Designing a minibinder against a Flavobacteriaceae LTXXQ motif family protein

A tyrosine on one of the target's helices stands out in this site, its ring bordered by an aspartate, a glutamate and a valine from the binder. The target is an LTXXQ motif family protein from Flavobacteriaceae, and the site also takes in its N-terminal helix, rich in leucine and valine. The binder has 70 residues and meets the target with its second and third helices.

Target sequence: MKKIVLTLLLVVAFTTAYGQNKYQERQNKYFVEAAAKEFNLDEQQQKDLTEIRTTMVLAYGESQKAFTAGDITKEEKKAKNREASKAFNNAVIKLTGKNYKELAPFFQRMRDELKGVK

Starting binder sequence: PSPKSIRDLIDKTKDLPDGADSDEDNVEIQYLAKTLVAMLIVEVLKNGDDDEVMELASRAIKLVLRIASR

This is the structural model for those sequences.
Amino acid sequence: MKKIVLTLLLVVAFTTAYGQNKYQERQNKYFVEAAAKEFNLDEQQQKDLTEIRTTMVLAYGESQKAFTAGDITKEEKKAKNREASKAFNNAVIKLTGKNYKELAPFFQRMRDELKGVK
Amino acid sequence: PSPKSIRDLIDKTKDLPDGADSDEDNVEIQYLAKTLVAMLIVEVLKNGDDDEVMELASRAIKLVLRIASR
Repeated sequence: MKKIVLTLLLVVAFTTAYGQNKYQERQNKYFVEAAAKEFNLDEQQQKDLTEIRTTMVLAYGESQKAFTAGDITKEEKKAKNREASKAFNNAVIKLTGKNYKELAPFFQRMRDELKGVK
Repeated sequence: PSPKSIRDLIDKTKDLPDGADSDEDNVEIQYLAKTLVAMLIVEVLKNGDDDEVMELASRAIKLVLRIASR
């Protein structure tokens, strides 16, 4: 019983980690391909955008970790996530040369479209 | 980790919406699922003969598989 349940927990742990990695890859690929078409990004800019987006997601992960550990409040987590989102926006402005007003319609479209990317 | 903290985390994770609407929600769900599995691996190693621990592990496996399939 213990050995079987422990084996299942380990399988679930690895399967979940693999599935999350593949999910994140599909999300990033969709976003970056859409941005490349919208803003005529070259290959290096697409690599940079993948890194910019990954950085934002990792920052959300760090704030969630701190909140679950009891190191920060829910309000502090929200504030840290807003900071990560602002940093993302600023990095995309720098990468594309577009201002936020030019980017906002694209970001809203991605918010809707990425819900369908599993 | 303890059986009480594991039960609380199962309840918190179970109440999260199935359709995550943002990157923040997806990160939260995935982190909670990872934490739950990690806590249960430790608890099963320590107290694998305890019926409550084994019941919690079974519930957590089912919950995490449901999250992964959405």

All structures here are computed, and every effect on binding is a judgment drawn from a predicted interface, with nothing measured. Substitutions are always in the binder, and each step builds on the running best, initially the starting design.

The first step is Y31K+I61V+R70K. Tyr31 lies against the target's Gln64, Lys65 and Thr68, Ile61 against its Leu8 and Leu9, and Arg70 grazes its Lys118. In this variant, predicted recognition of the target is far poorer than in the running best. No reliable bound arrangement emerges, so lost packing at positions 31 and 61 is only a possible cause.

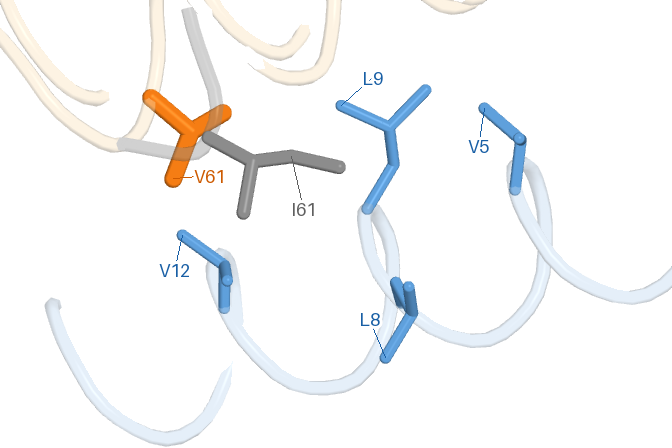
I61V beside target Val5, Leu8, Leu9 and Val12, with the old side chain gray, the new one orange and target residues blue. Throughout, dashed lines are the polar contacts of just the one model drawn; the text counts only contacts that most of the models share.

Next comes K34Q+V64N. Lys34 in the second helix has no steady partner, while Val64 in the third rests on target Val12. With these substitutions, affinity is expected to increase, and both are carried forward. Asn64 keeps the Val12 contact, packs against target Thr16 and hydrogen-bonds to it through both backbone and side chain. Gln34 only brushes target Ala17. An amide probably suits this spot, where the target's hydrophobic helix presents a hydroxyl, though neither substitution is tested alone.

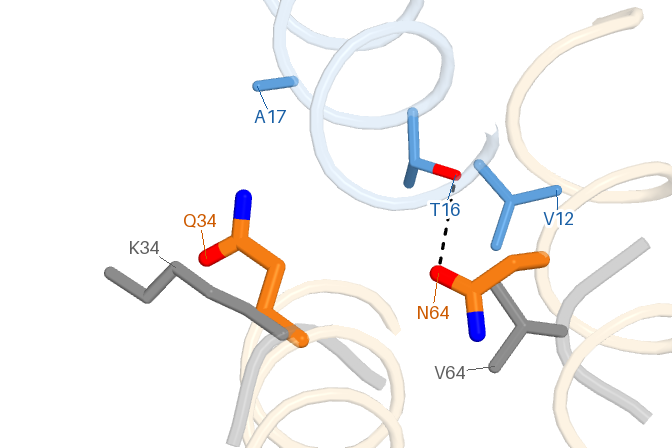
V64N and K34Q with target Val12, Thr16 and Ala17.

In D18A+E24Q+N26L, Asp18 starts without a steady contact, Glu24 touches target Tyr60 and hydrogen-bonds to target Asn81, and Asn26 leans on target Tyr23. For this variant, the computed binding affinity declines. Gln24 and Leu26 keep the same partners, while the binder's Asn64 and Ile67 stop packing against target Thr16. The local contacts do not explain the decline.

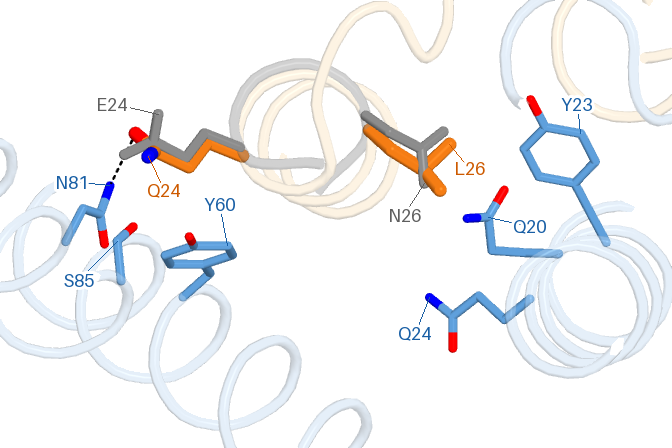
E24Q and N26L near target Gln20, Tyr23, Tyr60 and Asn81.

Y31F+L32Y changes neighbors in the second helix. Tyr31 covers target Gln64, Lys65 and Thr68, and Leu32 just reaches the same patch. The modelled grip on the target neither tightens nor loosens appreciably, so the running best stands. Phe31 retains the tyrosine's contacts and Tyr32 settles against target Gln64, suggesting that the hydroxyl at position 31 is dispensable.

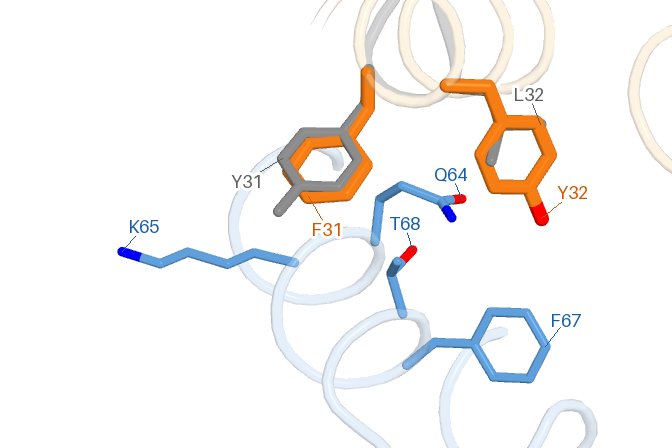
Y31F and L32Y with target Gln64, Lys65, Phe67 and Thr68.

N26Q+L40M replaces Asn26, beside target Tyr23, and Leu40, on target Leu9. Predicted recognition is about equal to that of the running best, and the pair is not kept. Gln26 adds a hydrogen bond to that tyrosine, and Met40 takes over the leucine contact. Packing on target Thr16 passes from the binder's Asn64 and Ile67 to its Ala68, so gains and losses may cancel.

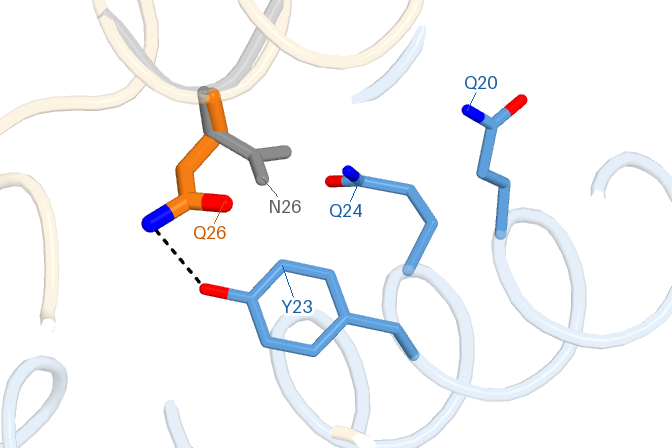
N26Q with target Gln20, Tyr23 and Gln24.

The next step is Q30G+Y31F+A33S. Gln30 rests on target Gln20, Tyr31 on target Gln64, Lys65 and Thr68, and Ala33 has no regular contact. Affinity is predicted to increase, and this becomes the running best. Gly30 scarcely meets Gln20, Phe31 keeps the ring's contacts, and Ser33 grazes target Thr16. Binder Asn26 gains a backbone hydrogen bond to target Gln20, and binder Gln34 bonds to the backbone of target Ala13. Removing the side chain at position 30 may let the helices settle together, but the credit belongs to the set.

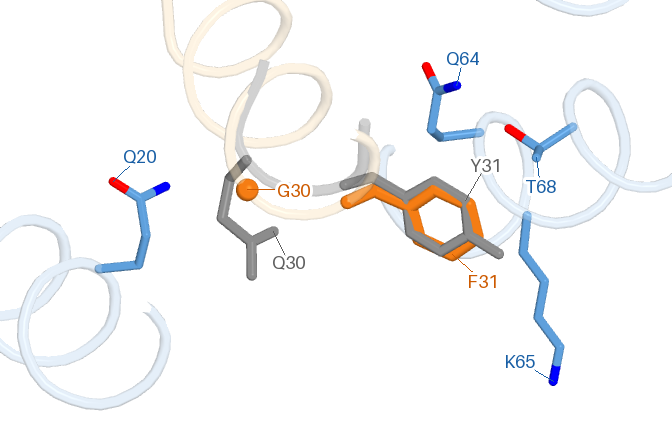
Y31F and Q30G with target Gln20, Gln64, Lys65 and Thr68.

N26Q+L32Y revisits two substitutions. Asn26 now bonds to target Gln20 as well as touching target Tyr23, and Leu32 has no steady partner. The computed binding affinity declines sharply. Gln26 and Tyr32 hydrogen-bond to target Tyr23 and Gln64 respectively, but the recently gained bonds to target Gln20 and Ala13 disappear. Both substitutions were tolerated before those bonds existed, so their cost probably depends on the surrounding design.

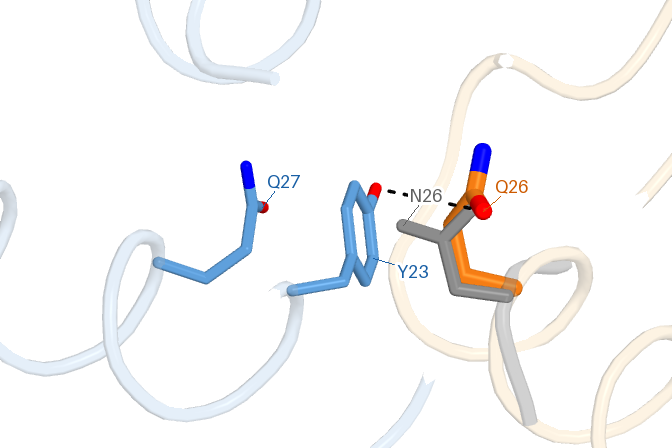
N26Q with target Tyr23 and Gln27.

V27F+M54E alters Val27, which sits on target Tyr60, and Met54, which lies against target Met1 and Val5. The predicted grip loosens greatly, and the binder cannot be placed with confidence. Phenylalanine may be too large for the valine's space, or glutamate may be a poor match for a nonpolar patch.

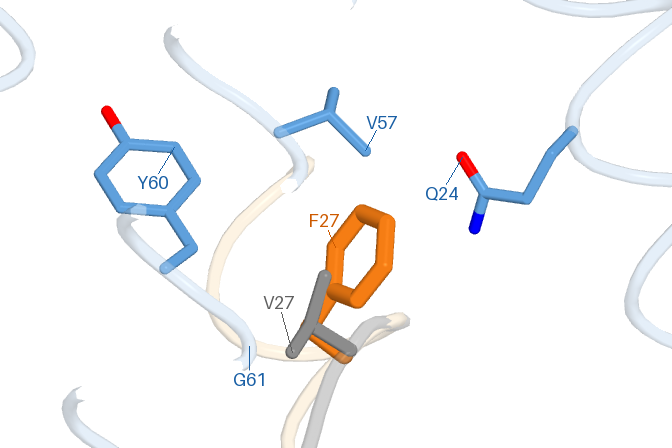
V27F with target Gln24, Val57, Tyr60 and Gly61.

In F31T+M54L+R70L, Phe31 starts on target Gln64, Lys65 and Thr68, and Met54 on target Met1 and Val5. The terminal Arg70 by now hydrogen-bonds to target Gln20 and lies against target Tyr23. Modelled recognition is far poorer than in the running best. Leu54 keeps its partners, but Thr31 falls short of Thr68 and Leu70 holds no steady contact. Losing the ring, the arginine's interactions or both is the likely cause.

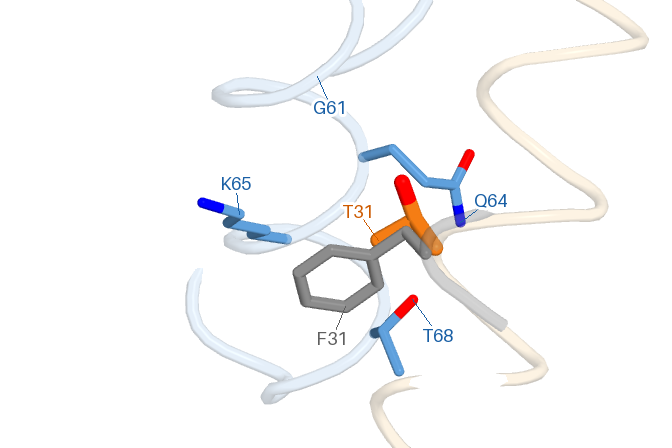
F31T with target Gly61, Gln64, Lys65 and Thr68.

A57G+L65R+R70F changes the third helix and the tail. Ala57 lightly touches target Val5 and Leu9, Leu65 rests on target Val12, and Arg70 engages target Gln20 and Tyr23. Affinity is expected to decrease steeply. There is no dependable complex to inspect, but glycine can destabilize a helix, arginine brings charge to a hydrophobic contact, and phenylalanine cannot replace a side-chain hydrogen bond.

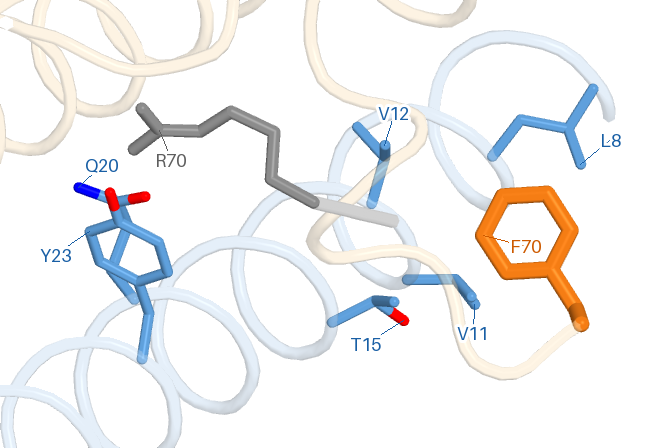
R70F with target Val12, Thr15, Gln20 and Tyr23.

F31T+V44Y+I61Y replaces Phe31 on the patch around target Gln64, Val44 on target Leu6, and Ile61 among target Leu8, Leu9 and Val12. The predicted binding affinity declines greatly, and the binder's position is left uncertain. The tyrosines may crowd the target's N-terminal helix, although F31T also figured in an earlier large loss.

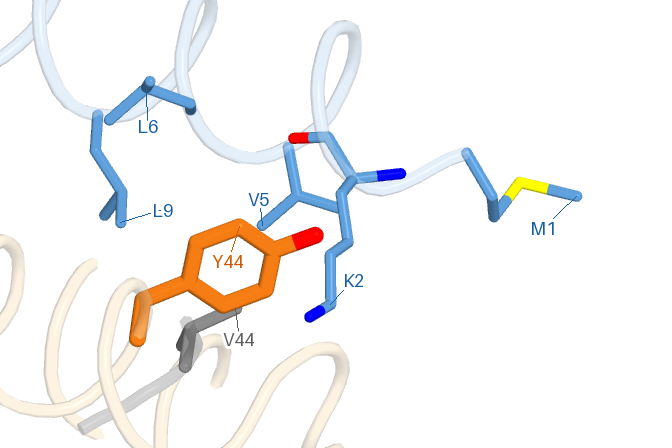
V44Y with target Lys2, Val5, Leu6 and Leu9.

With V37E+V44A+R70E, the affected contacts are Val37 on target Leu9, Val44 on target Leu6, and Arg70 on target Gln20 and Tyr23. The computed grip loosens markedly, with no trustworthy bound structure. Burying a carboxylate, shrinking a hydrophobic contact and reversing the tail's side-chain charge could each contribute.

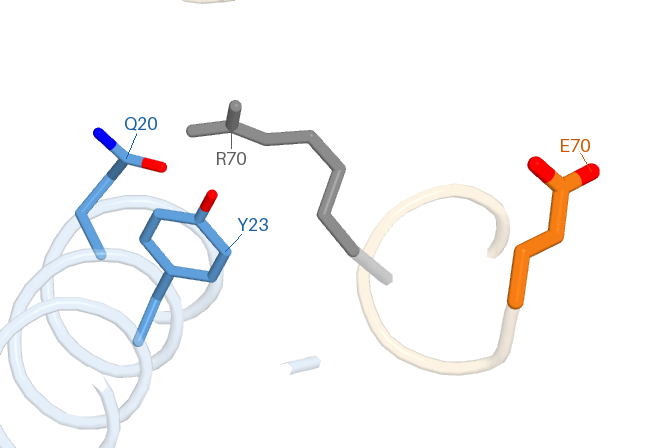
R70E with target Gln20 and Tyr23.

E24V+E28A+I41V shortens three side chains. Glu24 meets target Tyr60 and Asn81, Glu28 touches target Gln64 and forms a salt bridge with target Lys77, and Ile41 spans target Leu9 and Leu10. Predicted recognition is poorer than in the running best. Val24 still packs but lacks the hydrogen bond to Asn81, Ala28 gives up the salt bridge, and Val41 no longer reaches Leu10. These losses plausibly add up.

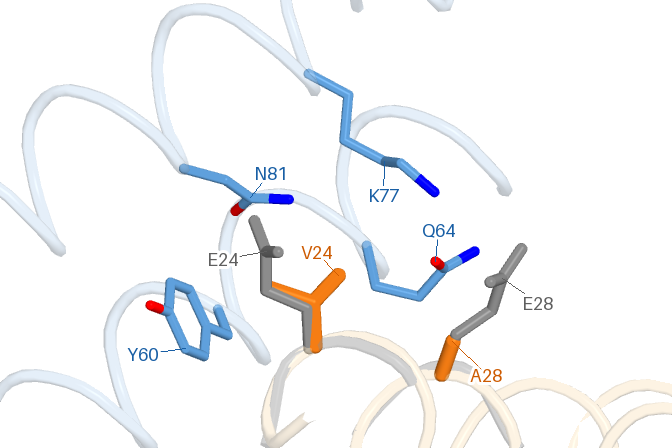
E24V and E28A with target Tyr60, Gln64, Lys77 and Asn81.

In D23Y+N26Y, Asp23 starts paired with target Arg53 and resting on target Tyr60, while Asn26 contacts target Gln20 and Tyr23. Affinity is predicted to fall a long way, and no convincing placement is found. Tyrosine cannot preserve the salt bridge, and the rings may not fit where short polar side chains did.

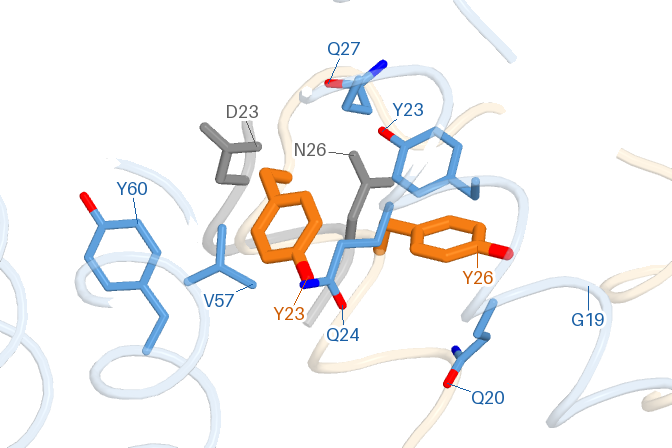
D23Y and N26Y with target Gln20, Tyr23, Val57 and Tyr60.

D21R+N64E+L65M follows. Asp21, in a loop, forms a salt bridge with target Lys115, Asn64 hydrogen-bonds to target Thr16, and both Asn64 and Leu65 touch target Val12. The modelled binding affinity declines. Arg21 sits near the like charge of target Lys118, Glu64 loses the Thr16 bonds, and Met65 makes no lasting contact. Any of the three could be responsible.

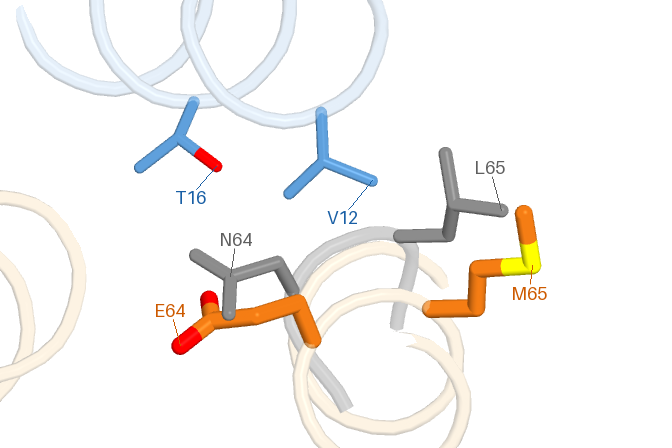
N64E and L65M with target Val12 and Thr16.

E24W+L45W acts near opposite ends of the second helix. Glu24 contacts target Tyr60 and Asn81, while Leu45 rests on target Leu6 and makes a backbone hydrogen bond to target Lys2. The predicted grip loosens greatly. The binder shifts, with Trp24 off the target and Trp45 against target Lys2 and Val5, and binder Asp23 no longer packs against target Tyr60. The bulky rings probably cannot both be accommodated in the earlier arrangement.

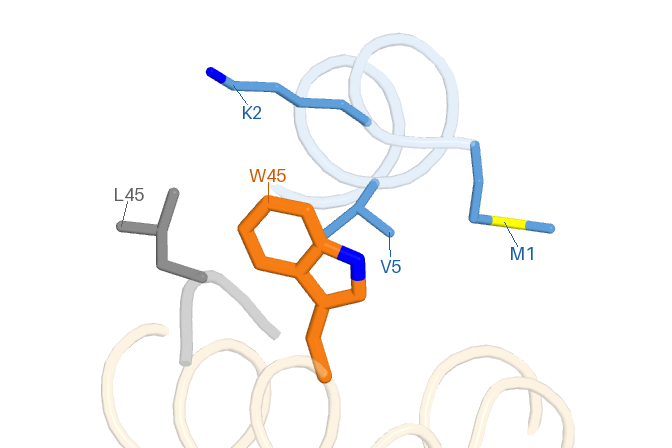
L45W with target Met1, Lys2 and Val5.

In P17Y+L32Y+L40M, neither Pro17 in the first helix nor Leu32 begins with a steady contact, and Leu40 lies on target Leu9. Predicted recognition is improved over the running best, and all three are kept. Tyr17 has no steady partner either, Tyr32 skims target Gln64 and Phe67, and Met40 remains on Leu9. Binder Val44 gains target Val5, while some packing on target Lys115 and Gln64 is lost. These small changes do not clearly explain the gain.

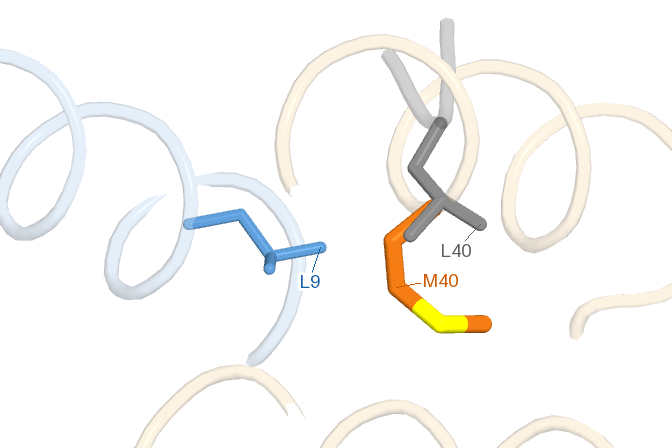
L40M with target Leu9.

That variant is the overall best. It carries P17Y+Q30G+Y31F+L32Y+A33S+K34Q+L40M+V64N, has a confidently modelled interface, and is predicted to bind far better than the starting design.

Final binder sequence: PSPKSIRDLIDKTKDLYDGADSDEDNVEIGFYSQTLVAMMIVEVLKNGDDDEVMELASRAIKLNLRIASR

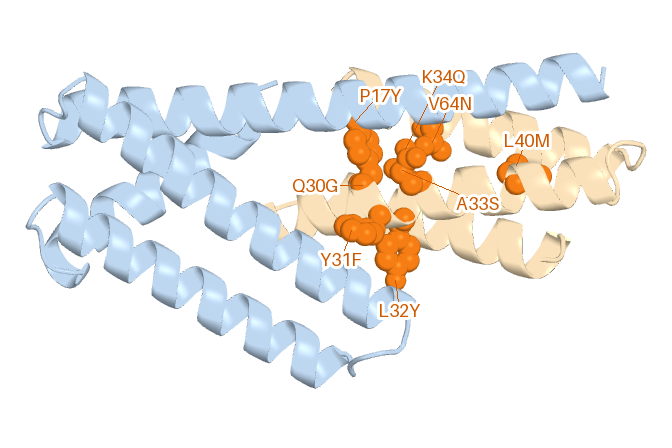
The whole final complex, with the target pale blue, the binder pale orange and side chains that differ from the start as orange spheres.

Along the target's N-terminal helix, from Met1 to Ala13, the predictions favor aliphatic side chains and methionine, supplied by the binder's Val37, Met40, Ile41, Val44, Leu45, Met54, Ile61 and Leu65. Where that helix turns polar, they favor hydrogen-bonding partners: Gln34 for the backbone of target Ala13, Asn64 for target Thr16, and Asn26 and Arg70 for target Gln20, with glycine nearby at binder position 30.

Around target Tyr60, the favored binder has a compact Val27, an aromatic ring at position 31, and the acidic Asp21, Asp23, Glu24 and Glu28 facing target Lys115, Arg53, Asn81 and Lys77 respectively. Because substitutions came in groups, each single-position preference remains an inference. On that footing, the predictions argue against charges on the hydrophobic face, large rings in place of snug aliphatic or polar contacts, loss of the ring at position 31, and removal of the salt bridges and hydrogen bonds that flank the packing.